Editing a nanobody against a DUF2249 domain-containing protein from Emticicia

The target, a DUF2249 domain-containing protein or one domain of it: MTTQQVDNILEKLGDTALLDNFTAVLHEGDLLHILYPTFTLLHYETLIEFCAEEELFFYSANNKGSFQLTLLNDPVYDGE

The starting binder, a nanobody (VHH): EVQLVESGGGLVQAGGSLRLSCVASGITRPSILSAWYRQPPGNERDWVATILKEKINYADSVKGRFTVSRDNAKNTLYLQMNSLEPEDTATYYCWDHSNNIWGQGTLVTVSS

A model of the two together, with the target as the first chain:
């Protein structure tokens, strides 16, 4: 993801419940990470709808006790 | 060229207050995501607060004591720090995602 693409995604996310109670946002190359102290059912429902509308993929992981959401344009591998 | 410059750090007694500023110059794109971080002496950089558009989130350790605000006319991000504790001693950094830059940092020392 370019910085401009990430800014566009963040602009749209800011209008949704997905940016309620997040802790940090990290941009690492093609990946956009959002960290949460707690990831709720409302977050998850919003995430599914947002990614379907924006044609984004996502996965999650535990990062030092926080919920780390990762957004990307391409499937699991770098889609160049 | 875009630069961020933090200021307002210094020595303060416990229970005191400081207001940090982060002035952006040479802006090429509007900032929608900015943050404050801090690095205590000899420790890793810790997240303090994030501002995304109008949404502001704080680390639990500073919630209720620190307040972030923005002055778009001056391209300045502020961190108001109240009820300071010795544990708040750190170099404070501002960060801007839209321009992908960090400031140089401003040192805050809180003495007992």
């Amino acid at each position: 993801m370019t910085t401009q693409q990430v800014d566009n995604i963040l602009e749209k996310l800011g209008d949704t419940a997905l940016l309620d109670n997040f802790t940090a946002v990290l941009h690492e190359g093609d990946l956009l990470h959002i960290l949460y102290p707690t990831f709720t059912l409302l977050h998850y429902e919003t995430l599914i709808e947002f990614c379907a509308e924006e044609e984004l993929f996502f996965y999650s992981a535990n990062n030092k006790g926080s919920f780390q959401l990762t957004l990307l344009n391409d499937p699991v591998y770098d889609g160049e | 060229e875009v630069q961020l410059v933090e200021s307002g750090g210094g020595l303060v007694q416990a229970g005191g207050s400081l207001r940090l500023s982060c002035v952006a110059s040479g802006i090429t794109r509007p900032s929608i995501l900015s943050a404050w971080y801090r690095q205590p002496p000899g420790n890793e950089r810790d997240w303090v607060a994030t501002i995304l558009k109008e949404k502001i989130n704080y680390a639990d350790s500073v919630k209720g004591r620190f307040t972030v605000s923005r002055d778009n006319a001056k391209n300045t991000l502020y961190l108001q720090m109240n009820s300071l504790e010795p544990e708040d001693t750190a170099t404070y950094y501002c960060w801007d995602h839209s321009n992908n830059i960090w400031g140089q940092g401003t040192l805050v020392t809180v003495s007992s």

The site on the target includes helical residues between Thr3 and Asp15, loop residues between Thr16 and Phe22, and a strand from Thr23 to His27, with Leu35 and Pro37 nearby. Numbering is sequential along each chain and follows no antibody scheme. Edits always refer to the binder, and each variant is made from the current lead, the best design so far. All structures and binding changes are computed predictions, with nothing measured.

Problem: Does L33R with N57Q bring stronger predicted binding than the starting design has?

Solution: No, predicted binding weakens. The edits put a positive charge in CDR1 and lengthen an amide side chain in CDR2. Neither design can be placed reliably on the target, so there are no contacts to explain the difference.

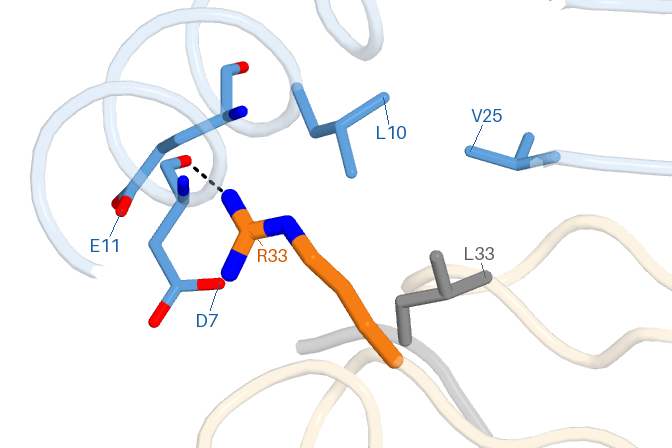
L33R near target Asp7, Leu10, Glu11 and Val25, with the old side chain gray, the new one orange and target residues blue. The close-ups each come from a single predicted structure, whose polar contacts are dashed; only those that persist from model to model count as bonds in the text.

Problem: Judge the K53R, I56K variant: does predicted binding drop?

Solution: Yes, it drops. In CDR2, one positive side chain replaces another and a hydrophobic one becomes charged. The binder's position remains uncertain, leaving the cause open.

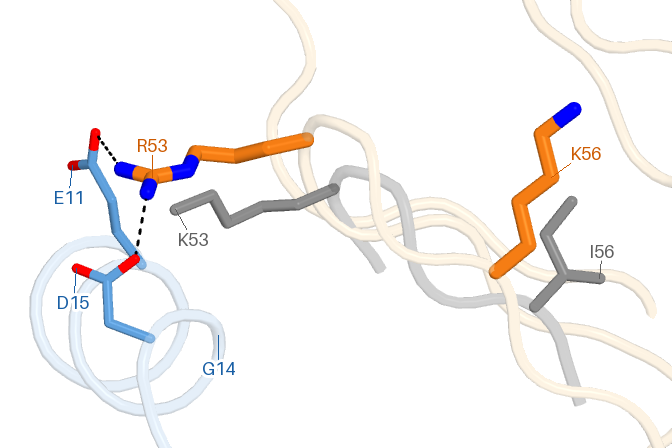
K53R and I56K, with target Glu11, Gly14 and Asp15.

Problem: In your view, is I32Y with T50L expected to make the binder stick better?

Solution: No, predicted binding gets worse. An aromatic ring enters CDR1 and a larger, nonpolar side chain enters CDR2, but no dependable binding mode appears. The starting design remains the current lead.

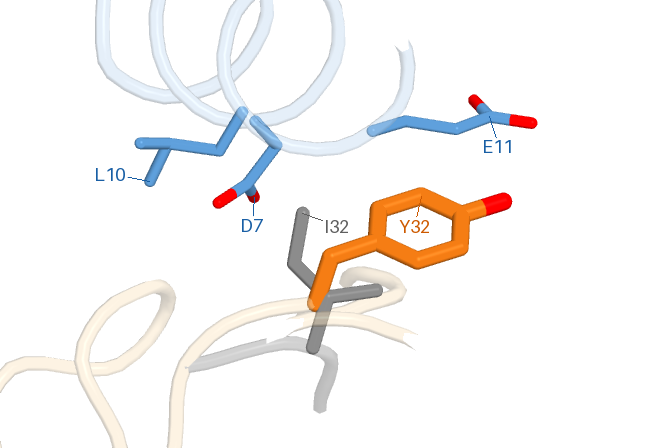
I32Y, with target Asp7, Leu10 and Glu11.

Problem: Does L52I leave predicted binding intact?

Solution: Yes, and it improves it. The binder now has a well-defined pose, with Ile52 of CDR2 resting against target Leu10, Leu19, Phe22 and Val25. Leucine and isoleucine are equal in size, but isoleucine branches closer to the backbone, and that shape may suit this hydrophobic patch better. L52I is carried forward into the current lead.

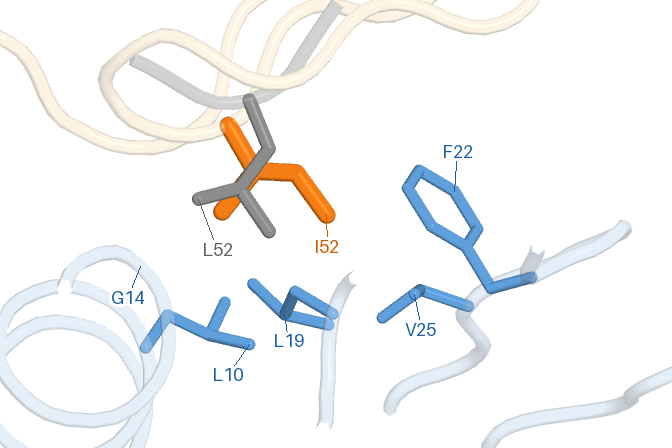
L52I, with target Leu10, Gly14, Leu19, Phe22 and Val25.

Problem: If the L33M, T50Y variant were built, would it be expected to beat the current lead?

Solution: Probably not; it is predicted to fall short. In CDR1, Met33 keeps leucine's contact with target Leu10 and adds Val25. In CDR2, Tyr50 meets target Phe22 and Ala24, where threonine had no lasting contact. Meanwhile, binder His97 stops packing against target His27. With gains at both edited positions, the contacts do not clearly explain the decline.

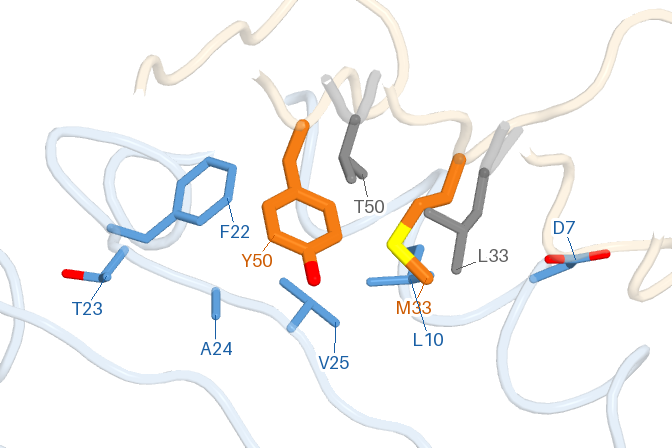
T50Y and L33M, with target Asp7, Leu10, Phe22, Thr23, Ala24 and Val25.

Problem: Would swapping the current lead for the H97Q variant improve predicted binding?

Solution: No, it is a large setback, and the pose becomes uncertain. In the current lead, His97 of CDR3 lies against target Thr3, Val6 and His27 and hydrogen-bonds to Asp7 and His27. Glutamine can also form hydrogen bonds, but probably cannot hold them in the geometry of a flat, rigid ring.

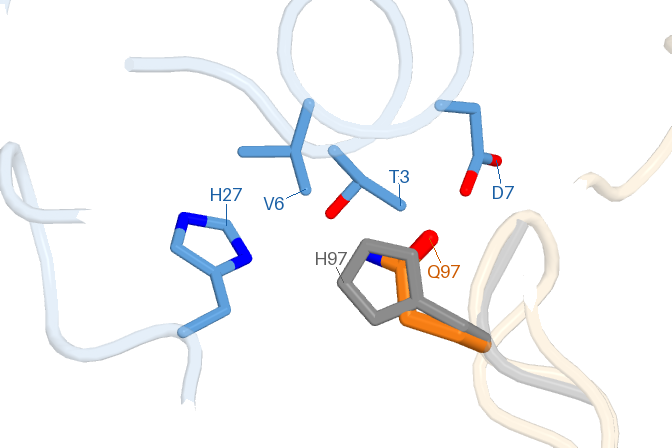
H97Q laid onto the earlier design's pose, with target Thr3, Val6, Asp7 and His27.

Problem: Does I32P with K55L strengthen predicted binding?

Solution: No, it weakens sharply, and no reliable pose remains. Binder Ile32 in CDR1 normally covers target Asp7, Leu10 and Glu11. Binder Lys55 in CDR2 touches target Leu19, hydrogen-bonds to the Thr16 backbone and forms a salt bridge with Asp20. Proline may distort its loop, and leucine cannot make lysine's polar links. Either edit could be responsible.

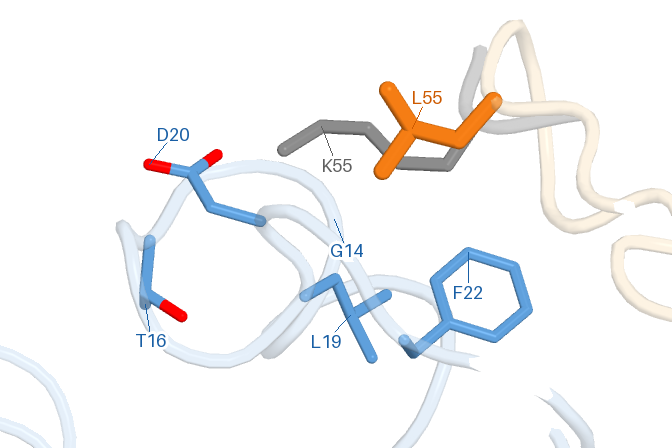
K55L, with target Gly14, Thr16, Leu19, Asp20 and Phe22.

Problem: Consider the N57G variant: does predicted binding fall?

Solution: No, it holds about steady. Asn57 in CDR2 leans on target Phe22, whereas glycine only grazes Phe22 and Thr23. The asparagine side chain seems to contribute little overall. The current lead is unchanged.

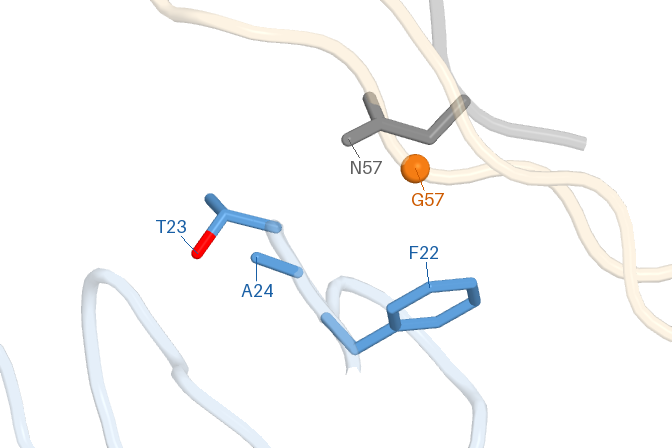
N57G, with target Phe22, Thr23 and Ala24.

Problem: Would you expect I52L with H97F to help the binder hold the target?

Solution: No, predicted binding is far worse, with no trustworthy pose. Binder position 52, on the hydrophobic patch, reverts to the less favored leucine. Phe97 keeps a ring but cannot make histidine's hydrogen bonds to target Asp7 and His27. Both changes plausibly hurt, and their shares cannot be separated.

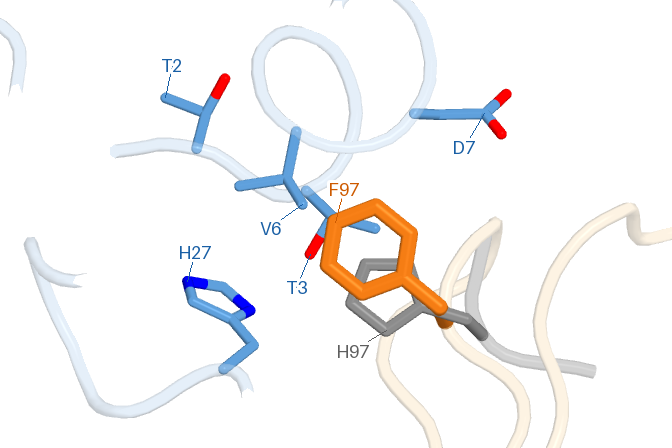
H97F, with target Thr2, Thr3, Val6, Asp7 and His27.

Problem: Does H97S preserve predicted binding?

Solution: No, it impairs it severely, and the binder loses its defined position. Serine is polar but probably too short to span target Asp7 and His27 or to cover Thr3 and Val6. Taken with the glutamine result, this suggests that polarity alone is insufficient at binder position 97.

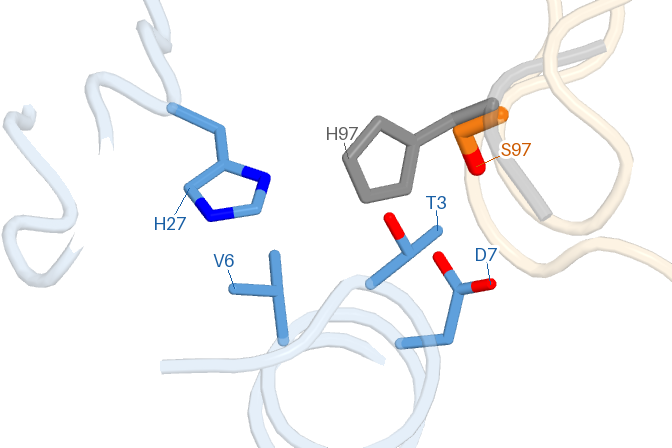
H97S laid onto the earlier design's pose, with target Thr3, Val6, Asp7 and His27.

Problem: Assuming the I52E, S98N variant were made, would its predicted binding surpass the current lead's?

Solution: Probably not; it falls far short and has no dependable pose. Glutamate would bring a charge against target Leu10, Leu19, Phe22 and Val25, where shedding its water is likely to be costly. The CDR3 edit also replaces Ser98, which hydrogen-bonds to target Asp7, so the loss may have two sources.

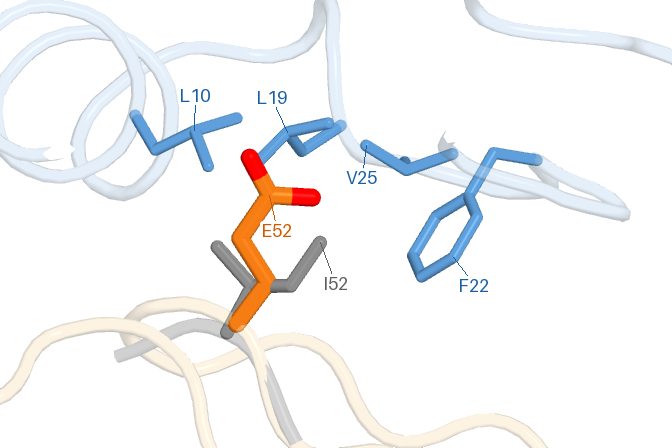
I52E laid onto the earlier design's pose, with target Leu10, Leu19, Phe22 and Val25.

Problem: Would moving to the K53S variant be a predicted improvement?

Solution: No, it is a setback. Lys53 of CDR2 lies along target Glu11 and forms a salt bridge with Asp15, while serine makes no lasting contact. This acidic part of the target helix appears to reward lysine's reach and positive charge.

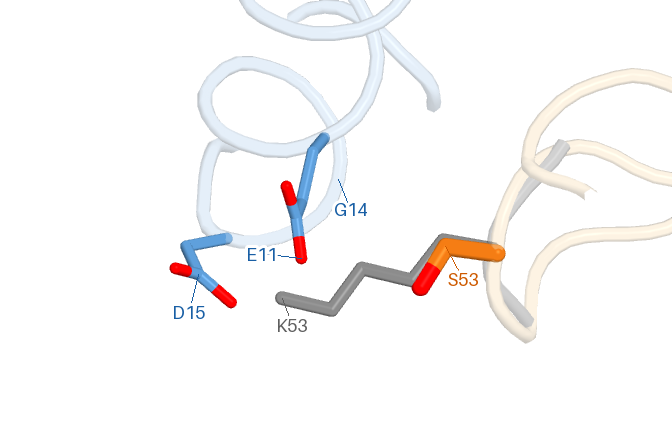
K53S, with target Glu11, Gly14 and Asp15.

Problem: Does I52G with S98N give stronger predicted binding than the current lead?

Solution: No, it weakens, and the binder settles into a different pose. Gly52 has no side chain to cover the hydrophobic patch and merely brushes target Gly14 and Asp15. Binder Asn98 makes no persistent contact, so the serine's bond to target Asp7 is gone too. Either loss could contribute to the shift.

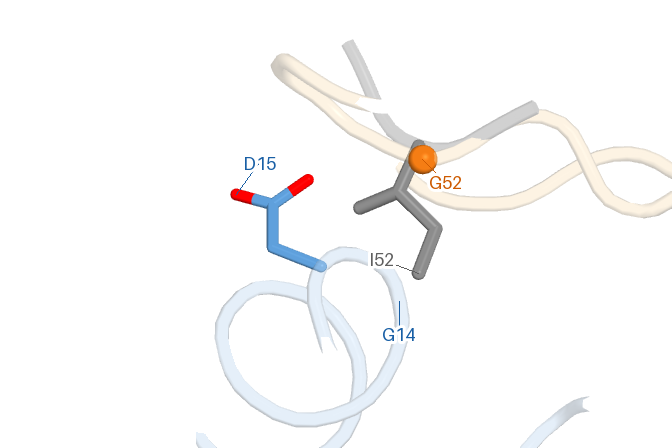
I52G, with the old binder laid onto the new pose and target Gly14 and Asp15 drawn.

Problem: Assess the K53R, H97F variant: does predicted binding decline?

Solution: Yes, steeply, and the pose is no longer reliable. Binder Arg53 retains the charge that pairs with target Asp15, while Phe97 cannot hydrogen-bond to target Asp7 or His27. The earlier losses at position 97 make H97F the likelier cause, though this variant does not clear the arginine.

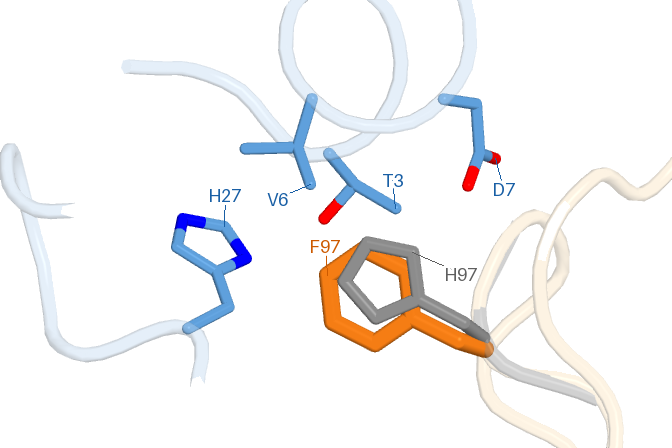
H97F laid onto the earlier design's pose, with target Thr3, Val6, Asp7 and His27.

Problem: What is your view of T50Y with N57G: is the binder predicted to stick better?

Solution: Yes, much better. Where Thr50 had no stable contact, binder Tyr50 lies across target Phe22, Ala24 and Val25 and hydrogen-bonds to the Val25 backbone. Binder Gly57 only skims target Phe22 and Thr23, and framework Trp47 gains contact with target Ala24. Binder His97 again stops packing against target His27, so that loss is evidently tolerable.

N57G alone was neutral, and T50Y with L33M fared worse and lacked this hydrogen bond. One reading is that glycine provides room or flexibility for the tyrosine to seat against the strand. Both edits join the current lead.

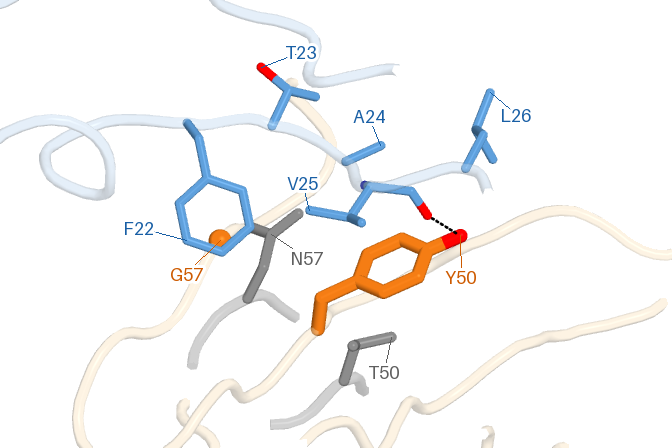
T50Y and N57G, with target Phe22, Thr23, Ala24, Val25 and Leu26.

Problem: Does predicted binding survive L33M with I56T?

Solution: Yes, and it improves. Binder Met33 reaches target Val25 as well as Leu10, extending the hydrophobic contact. Position 56 in CDR2 only grazes target Phe22 with either side chain. The flexible methionine offers a plausible explanation, but it also appeared in a poorer variant, so the gain belongs to the pair in this setting. Both edits are carried forward.

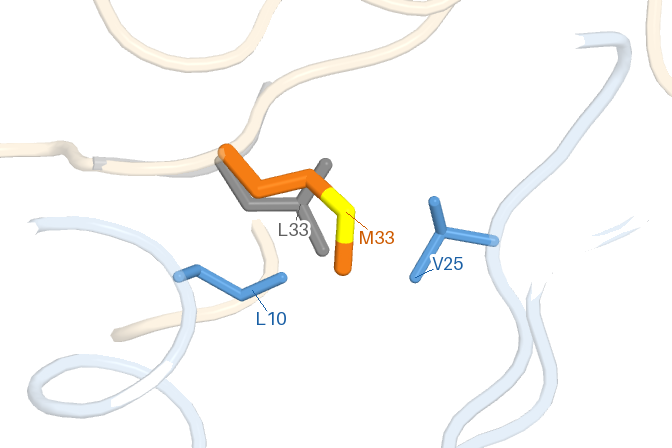
L33M, with target Leu10 and Val25.

Problem: If built, would the Y58R variant be expected to outperform the current lead?

Solution: Probably not; they are predicted to be about even. This CDR2 position forms a backbone-to-backbone hydrogen bond with target Phe22, and arginine keeps it. That likely explains why such a different side chain is tolerated. The current lead retains Tyr58.

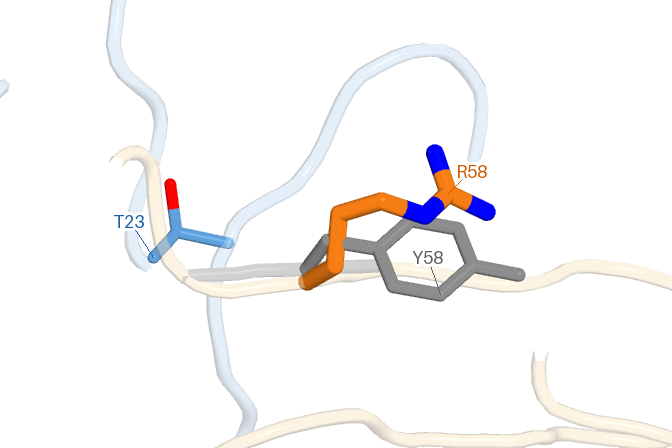
Y58R, with target Thr23.

Problem: Would exchanging the current lead for the K55T, Y58F variant raise predicted binding?

Solution: No, it is a step back. Binder Thr55 touches target Leu19 and Phe22 but gives up lysine's contact with Gly14, its hydrogen bond to the Thr16 backbone and its salt bridge with Asp20. Binder Phe58 loses the backbone bond to target Phe22 and only brushes Phe22 and Thr23. The missing polar links probably account for the drop, though neither edit is isolated.

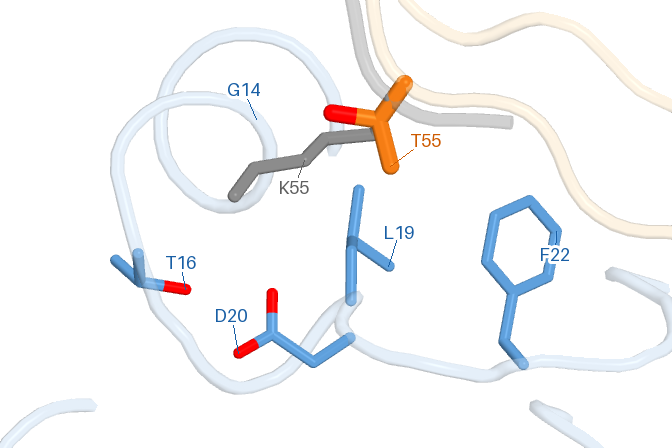
K55T, with target Gly14, Thr16, Leu19, Asp20 and Phe22.

The best design overall carries L33M, T50Y, L52I, I56T and N57G. It has a confidently modelled interface and far better predicted binding than the start.

Its sequence: EVQLVESGGGLVQAGGSLRLSCVASGITRPSIMSAWYRQPPGNERDWVAYIIKEKTGYADSVKGRFTVSRDNAKNTLYLQMNSLEPEDTATYYCWDHSNNIWGQGTLVTVSS

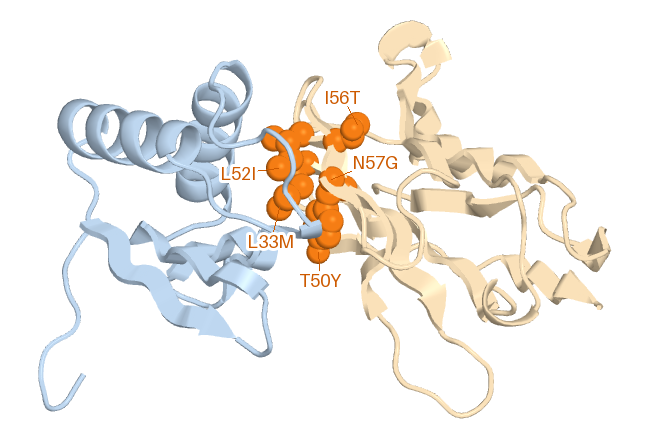
The whole final complex, with the target pale blue, the binder pale orange and the side chains that differ from the start as orange spheres.

For this target, the predictions favor a well-fitted hydrophobic center. Binder Ile52 covers target Leu10, Leu19, Phe22 and Val25, with Ile32 and Met33 adding to the cover of Leu10. Along the target strand, they favor binder Tyr50 paired with Gly57, so that the tyrosine both packs and bonds to the Val25 backbone. Framework Trp47 extends this surface over target Thr23, Ala24, Leu26 and Leu35.

Around that center, the predictions favor specific polar partners: long, positive lysines at binder positions 53 and 55 for target Asp15 and Asp20, histidine at 97 for target Asp7 and His27, and serine at 98 for Asp7. Binder position 58 accepts tyrosine or arginine, both of which keep the backbone bond to target Phe22.

The clearest things to avoid are replacing binder His97, shortening Lys53 to serine and returning to leucine at 52. Glutamate or glycine at 52, proline at 32, asparagine at 98 and uncharged residues at 55 also look unfavorable, although each was seen only alongside another edit.